Engineer: What is the target?

Analyst: It is a VapC45 PIN like domain-containing protein from Actinomycetes, possibly just one domain of it. The site combines a long loop near its N-terminus with neighbouring helices and the edge of a strand.

Engineer: The target sequence is: MSSRGNTSSTNKKSNPLSEPNYQQPLEFFLDRGLGKGVAAGLIELGWHIHRIVDHFPNDAQETTDETWIEFGLTRAWVPLCKDGRIKGRAVERAPLEKHAAVMFYLDNQQLTISAMIERVHSARSAIHHAVERGGPAAYAVTAQGIRRTWP

The starting binder, an 80-residue minibinder, is: NKEIENVIEDLAFAAGLSLSMADEMIRAYKEAKEEGSKEAYEEFLRQAKEIVKKSPRYSKFVKKKEKELERLIKEEIKKQ

The two are predicted to dock like this:
Amino acid sequence: MSSRGNTSSTNKKSNPLSEPNYQQPLEFFLDRGLGKGVAAGLIELGWHIHRIVDHFPNDAQETTDETWIEFGLTRAWVPLCKDGRIKGRAVERAPLEKHAAVMFYLDNQQLTISAMIERVHSARSAIHHAVERGGPAAYAVTAQGIRRTWP
Amino acid sequence: NKEIENVIEDLAFAAGLSLSMADEMIRAYKEAKEEGSKEAYEEFLRQAKEIVKKSPRYSKFVKKKEKELERLIKEEIKKQ
């Protein structure tokens, strides 16, 4: 048992758990298509969520993708969309290019609310890594993680 | 155990740990699992709880995840 003395004396300077590293949480900006139920479910799982319907008149029905994405990116909010139409349109991609930012969208449009929540949450580590890498880029959120789809 | 790794990721996510710190917690769990002793698991759990308690985001949700981790580790110890 005296041979175990190295656990406290030999490893204490190299134990990363004794000096934890904390960071500001990412904040996400959800398009109309994801809806209230997805937002509420993600909040319950510890995500920090903003919804475009809360920031633009008429539930953001007349707000262009370029407008709300730019609005969120100036606040460091990460765009999260139901579908990937934004990545295919140069006007809507412009805020991502301007801010060197990433966006995410679901790869499947037929998911239930609970399945959308689970898919996004299961990808939380991959999403955070992609934001750290920076953009411009768009990613599909898949059952296995994320897949870069633009550029 | 994937369930335990998922709970560690949830806990780290909710407690505002960096990505590298979350990876280190998972590594520490895997080291305890490889050793397989009650003492190794208990030391991992003590360290994880200390990290969470120091978090500037310690909350009711974080404490709920902490309790879930504790339950799962105790169950894994019993399987030994």
């Amino acid at each position: 048992m005296s041979s175990r003395g190295n656990t406290s004396s030999t490893n204490k300077k190299s134990n990363p758990l004794s000096e934890p590293n904390y960071q500001q949480p990412l904040e996400f900006f959800l398009d109309r298509g994801l809806g209230k139920g997805v937002a509420a479910g993600l909040i319950e799982l510890g995500w920090h969520i903003h919804r475009i319907v809360d920031h633009f008149p008429n539930d953001a029905q007349e707000t262009t993708d370029e407008t709300w994405i730019e609005f969120g990116l100036t606040r460091a909010w990460v765009p999260l969309c139901k579908d990937g139409r934004i990545k295919g349109r140069a006007v809507e991609r412009a805020p991502l290019e301007k801010h060197a930012a990433v966006m995410f969208y679901l790869d499947n449009q037929q998911l239930t609310i609970s399945a959308m929540i689970e898919r996004v949450h299961s990808a939380r580590s991959a999403i955070h890594h992609a934001v750290e890498r920076g953009g411009p880029a768009a990613y599909a959120v898949t059952a296995q993680g994320i897949r870069r789809t633009w550029p | 155990n994937k369930e335990i790794e998922n709970v560690i990721e949830d806990l780290a996510f909710a407690a505002g740990l960096s990505l590298s710190m979350a990876d280190e917690m998972i590594r520490a769990y895997k080291e305890a699992k490889e050793e397989g002793s009650k003492e190794a698991y208990e030391e991992f759990l003590r360290q994880a709880k200390e990290i969470v308690k120091k978090s500037p985001r310690y909350s009711k949700f974080v404490k709920k995840k902490e309790k879930e981790l504790e339950r799962l580790i105790k169950e894994e110890i019993k399987k030994q």

How do they meet?

Analyst: The binder's first helix lies against the target's H121, R124 and H128. Its second and third helices and its loops meet the target loop from N15 to P25, and its fourth helix reaches the target's E44 and L45. All structures and binding effects here are computed, not measured.

Engineer: What does M21A do in the binder's second helix?

Analyst: It is predicted to bind more weakly. The methionine rests against the target's L17 and P20, and with alanine the binder has no reliable placement. A methyl group is probably too small to cover that nonpolar patch.

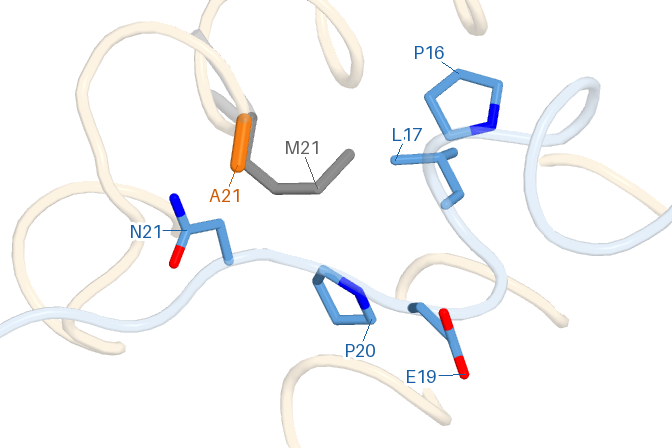
M21A near the target's L17 and P20, with the old side chain gray, the new one orange and target residues blue. The close-ups each come from a single predicted structure, whose polar contacts are dashed; the text follows the consensus of the predictions, so the two can differ.

Engineer: And I51A+R57E, in the third helix and the following loop?

Analyst: The pair is predicted to be harmless, with no real gain. A51 loses the target's L17 but keeps P20 and a backbone hydrogen bond to Y22. E57 gives up arginine's hydrogen bond to the target's Q24 and only grazes P25 and H48. New hydrogen bonds from the binder's K54 and S55 to the target loop may compensate. The start remains the working design.

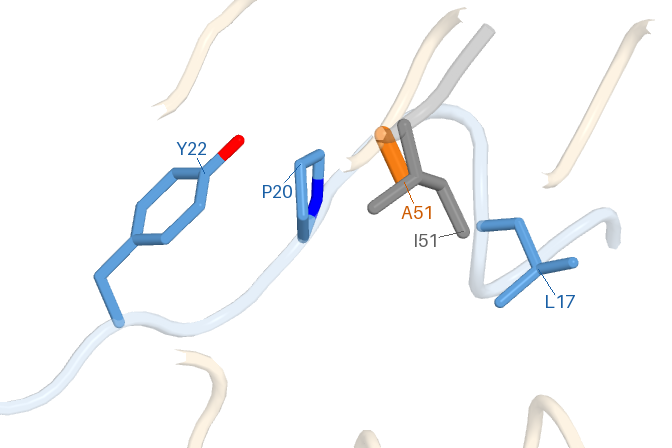
I51A beside the target's L17, P20 and Y22.

Engineer: How about D10L+A28I, in the first and second helices?

Analyst: This mutant ranks lower. D10 hydrogen-bonds to the target's H121 and forms a salt bridge with R124, while A28 touches the target's L17. Leucine cannot make those polar contacts, and isoleucine may crowd the loop, but the mutant's placement is too uncertain to tell which matters.

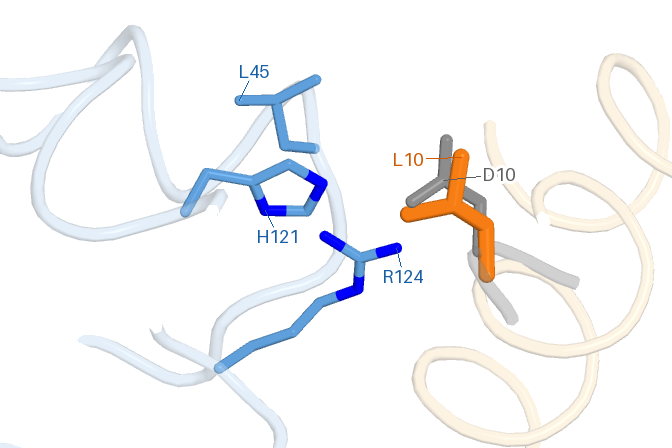
D10L near the target's L45, H121 and R124.

Engineer: What about E24L+P56V?

Analyst: It underperforms in silico. In the working design, E24 on the second helix touches the target's P16, and P56 in a loop lies against Y22. No dependable complex emerges for the mutant. Losing proline's rigidity could loosen that binder loop, though either substitution might be responsible.

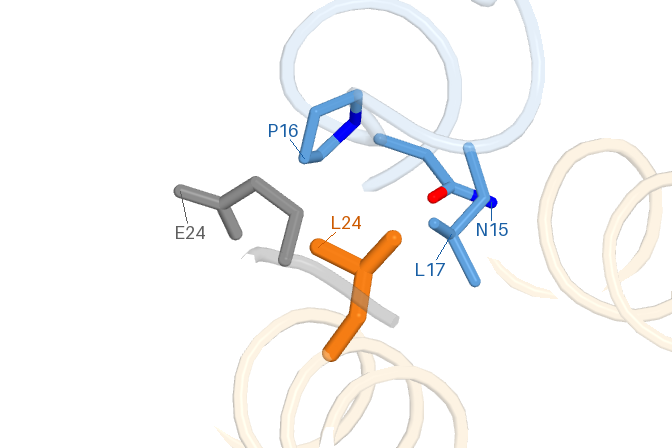
E24L near the target's N15, P16 and L17, with the mutant laid onto the earlier design's pose.

Engineer: What happens with D10E+M21F?

Analyst: It is predicted to bind more tightly and becomes the working design. E10 keeps the hydrogen bond to the target's H121 and lies against H121 and R124, without the salt bridge. F21 holds on to the target's P20 and trades L17 for S18. The pose shifts, moving the binder's F13 off the target's G46, W47 and H121 and onto S125. Aromatic rings often sit well against proline, which may help, but neither substitution can take sole credit.

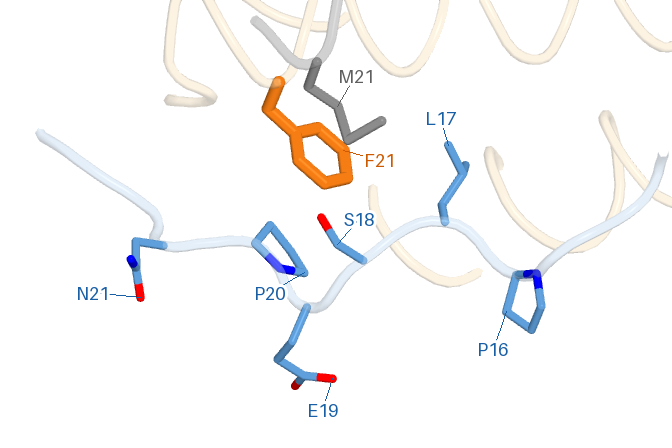
M21F beside the target's L17, S18 and P20.

Engineer: What does K54W do in the third helix?

Analyst: It is predicted to be very harmful. The lysine only brushes the target's Y22, and with tryptophan the binder finds no convincing position. So slight a contact doesn't explain the drop, though a bulky ring might obstruct the target loop.

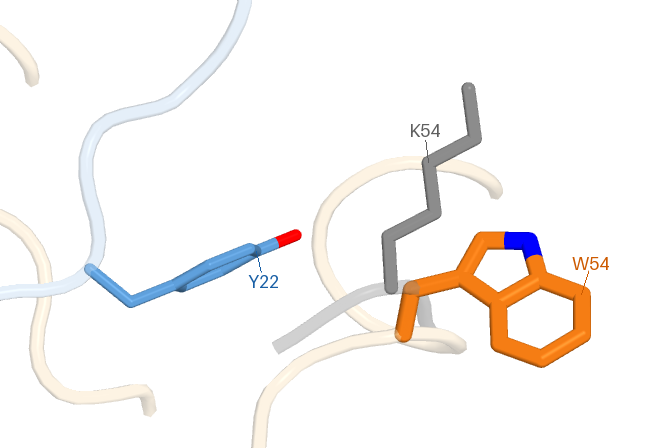
K54W next to the target's Y22.

Engineer: And F21Y+S55A?

Analyst: That ranks below the working design. Y21 keeps the target's S18 and P20 and adds a hydrogen bond to the S18 backbone, while loop residue 55 still touches Y22. However, the binder's G16 loses its backbone hydrogen bond with the target's Q23, and E10 and E24 lose some packing. Those losses may outweigh the gains, which include a bond from the binder's R57 to the target's H48.

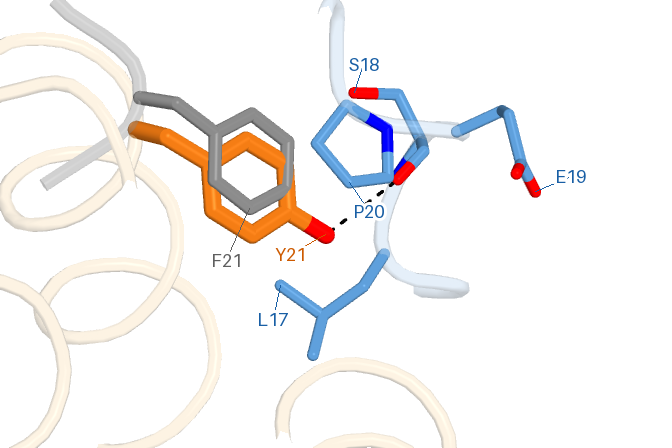
F21Y beside the target's S18 and P20.

Engineer: How does F21L+E24F fare?

Analyst: It is predicted to bind far more weakly, and its placement is unreliable. Besides removing the ring against the target's P20, it removes a glutamate that, in the working design, touches the target's L17 and hydrogen-bonds to both the side chain and backbone of S18. Phenylalanine cannot replace those bonds, but the two effects aren't separable.

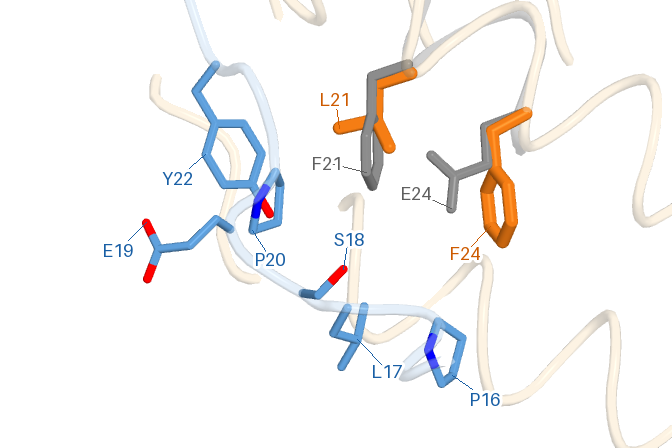
F21L+E24F along the target loop from P16 to Y22.

Engineer: What about R57Y, in the loop after the third helix?

Analyst: It outperforms the working design by a wide margin in silico and replaces it. Arginine hydrogen-bonds to the target's Q24 and touches P25. Tyrosine lies along Y22, Q23, Q24 and P25 and hydrogen-bonds to the Q24 backbone. The gain belongs to this substitution alone, probably because a broad, rigid ring covers the stretch better than a flexible charged chain.

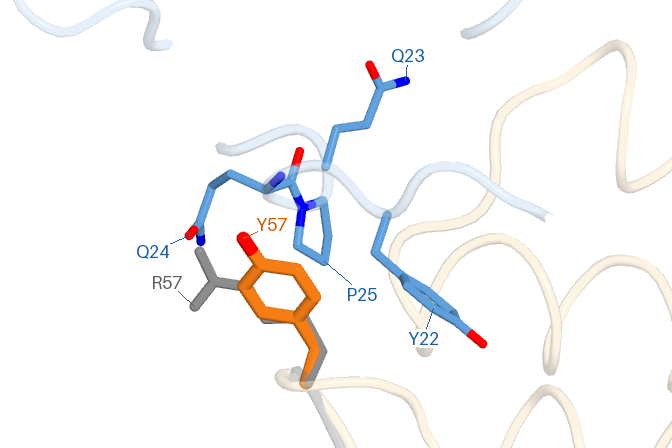
R57Y along the target's Y22, Q23, Q24 and P25.

Engineer: And L11I+A28G?

Analyst: The pair is predicted to be helpful, so both carry forward. Position 11, in the first helix, has no consistent target contact before or after. G28 gives up alanine's contact with the target's L17, and the binder's L19 gains one with E132. These contacts don't clearly explain the improvement. A subtle adjustment of the helices is one possibility.

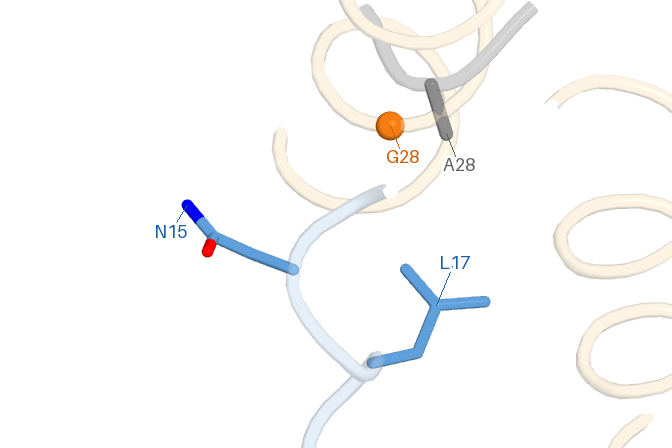
A28G near the target's N15 and L17.

Engineer: What comes of F13L+E35R, in the first and second helices?

Analyst: It ranks about level, and the working design stays. L13 keeps the target's R124 and H128 but loses S125. E35 hardly reaches the target's K12, whereas R35 hydrogen-bonds to the backbone of N11 and K13. Leucine seems to do much of the ring's job, unless the new bonds mask a loss.

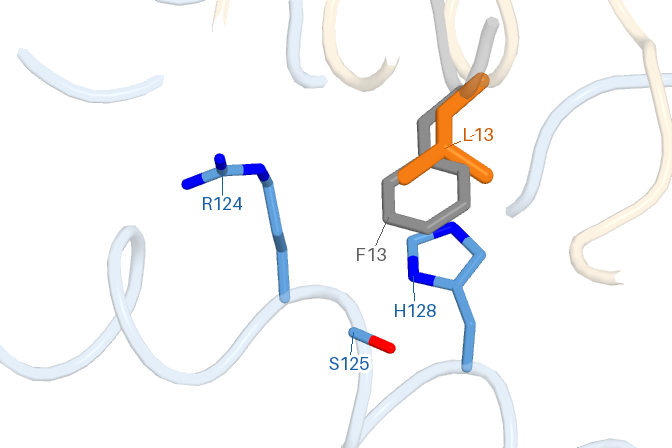
F13L against the target's R124, S125 and H128.

Engineer: How about Q47E+F61A, in the third and fourth helices?

Analyst: That is predicted to bind much more weakly. E47 keeps glutamine's contacts with the target's P16 and L17, including the hydrogen bond to the L17 backbone. A61 scarcely reaches the target's L45 and G46, which phenylalanine covers. The binder's N6 and E9 also lose their bonds to the target's R124. The missing ring is the likelier cause, although the added charge could contribute.

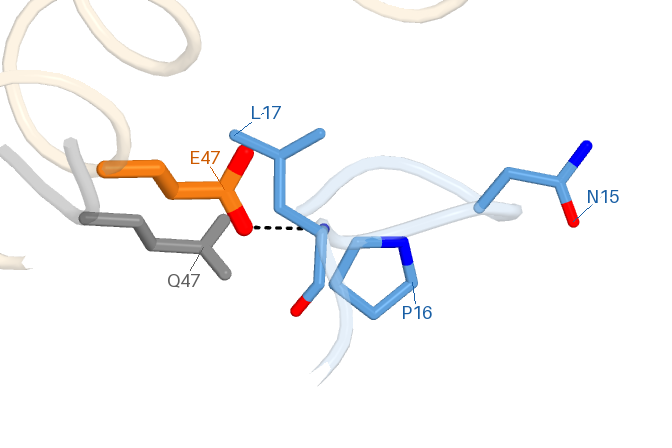
Q47E beside the target's N15, P16 and L17.

Engineer: And N6S+E10F, both in the first helix?

Analyst: The mutant ranks far lower. S6 preserves asparagine's hydrogen bond to the target's R124. F10 leaves H121 and R124 for the target's L45 and G46, and the binder's F13 also loses R124. Together with the earlier leucine mutant, this suggests position 10 needs a side chain that can hydrogen-bond to H121, though neither substitution is isolated.

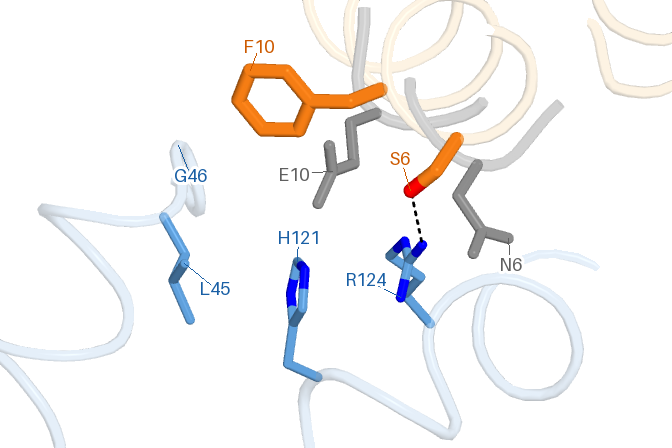
N6S+E10F near the target's L45, G46, H121 and R124.

Engineer: What does L17K do in the binder's first loop?

Analyst: It underperforms badly in silico. The leucine nestles against the target's P20 and Y22, while lysine leaves both for Q23. The binder's F21 also moves off the target's S18 and picks up Y22. Those proline and tyrosine rings apparently favor a nonpolar partner over a charged one.

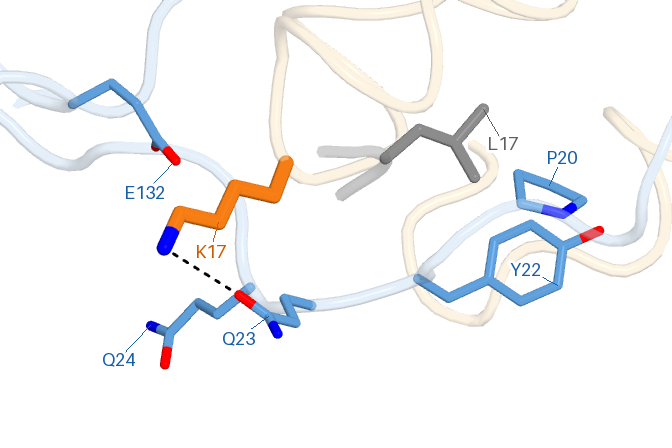
L17K near the target's P20, Y22 and Q23.

Engineer: And A40L, in the third helix?

Analyst: Predicted binding is essentially unchanged, so it isn't kept. Alanine has no lasting target contact, while leucine reaches the target's S14, and the binder's M25 picks up the target's L17. A nonpolar side chain probably gains little from a serine at the interface's edge.

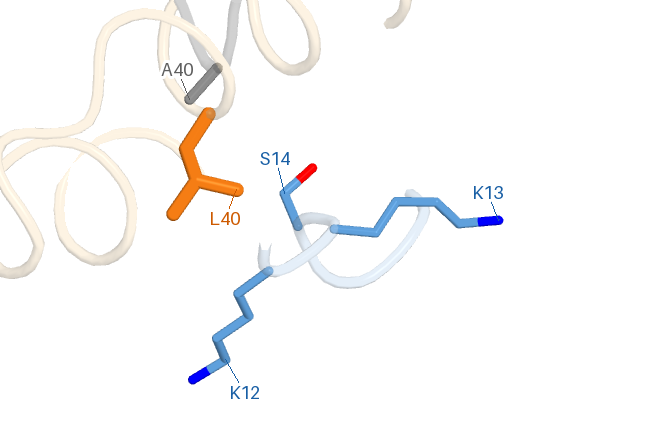
A40L near the target's K12, K13 and S14.

Engineer: What about G16E+S18Q, in the first loop?

Analyst: It is predicted to be strongly harmful, leaving the binder without a trustworthy pose. G16 makes a backbone-to-backbone hydrogen bond with the target's Q23, which the binder's S18 only skims. Glycine permits backbone shapes that other residues resist, so glutamate may distort the loop, but the larger glutamine could also interfere.

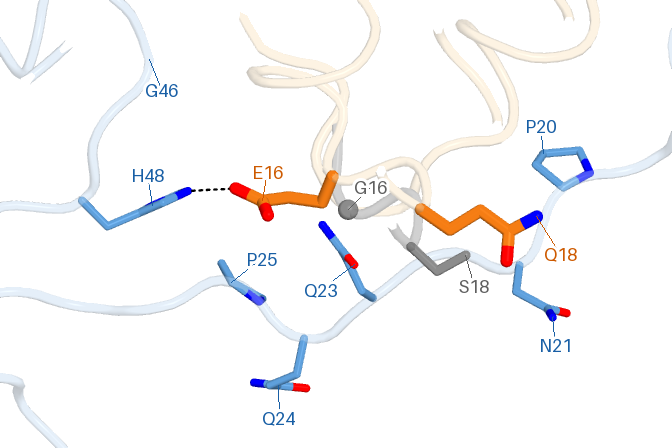
G16E+S18Q near the target's N21, Q23 and Q24.

Engineer: How does L19F+E35D do in the second helix?

Analyst: It ranks about the same and is set aside. F19 keeps leucine's contacts with the target's H128 and H129 and exchanges E132 for S125. D35 remains at the fringe, near the target's K12 and K13. The histidines seem to accept either nonpolar side chain.

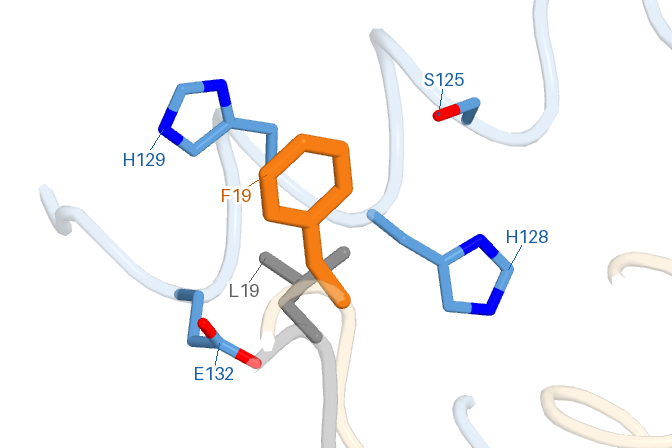
L19F beside the target's S125, H128, H129 and E132.

Engineer: And E35L by itself?

Analyst: It is predicted to be harmless but no help, so the working design stands. A glancing contact with the target's K12 gives way to equally faint ones with T10 and N11. Positive, negative and nonpolar side chains all appear in mutants that rank level, suggesting position 35 contributes little.

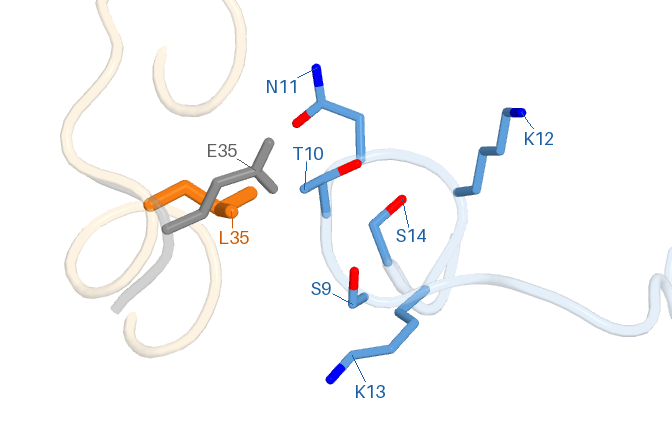
E35L near the target's T10, N11 and K12.

Engineer: What happens with E9S+K64R, in the first and fourth helices?

Analyst: It is predicted to bind more weakly. E9 lies against the target's R124 and S125, with a salt bridge to the arginine and a hydrogen bond to the serine. S9 manages only a hydrogen bond to R124. R64 reaches the backbone of the target's E44, where lysine has no stable contact, but that probably doesn't repay the lost charge pairing.

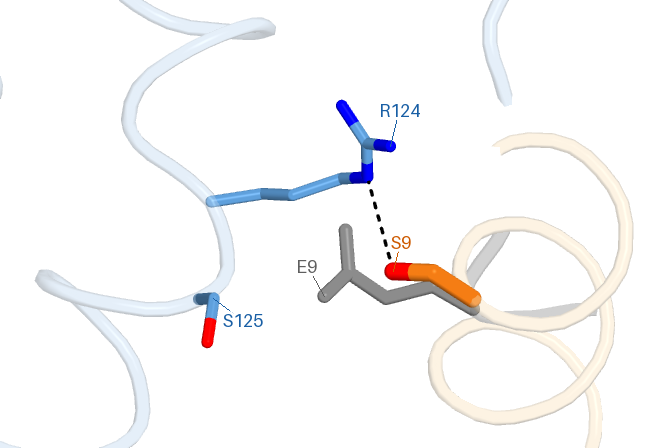
E9S beside the target's R124 and S125.

Engineer: Which design comes out on top?

Analyst: The one carrying D10E+L11I+M21F+A28G+R57Y, which ranks far above the start and has a confidently predicted interface. Its sequence is: NKEIENVIEEIAFAAGLSLSFADEMIRGYKEAKEEGSKEAYEEFLRQAKEIVKKSPYYSKFVKKKEKELERLIKEEIKKQ

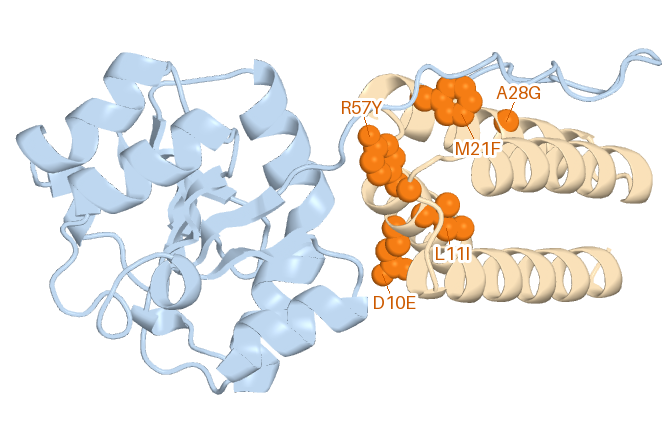
The whole final complex, with the target pale blue, the binder pale orange and side chains that differ from the start as orange spheres.

Engineer: So what does this target want from a binder?

Analyst: The predictions favor close coverage of the target's loop. The clearest evidence supports tyrosine at binder position 57, along the target's Q23 to P25, and leucine at 17, against P20 and Y22. Mostly from paired substitutions, they also favor phenylalanine at 21 over the target's P20, glutamate at 24 bonding to S18, and glycine at 16 pairing its backbone with Q23.

On the target's helices, they favor glutamates at binder positions 9 and 10, facing R124, S125 and H121, and phenylalanine at 61 over L45 and G46. Positions 13 and 19, against the target's H128, appear to take either leucine or phenylalanine.

The predictions argue against lysine at 17, alanine at 21 and tryptophan at 54. More tentatively, they warn against nonpolar residues at 10 or 24, shrinking 9 or 61, and enlarging 16, 18 or 28. Extra contacts from the outlying positions 35 and 40 bring no predicted benefit.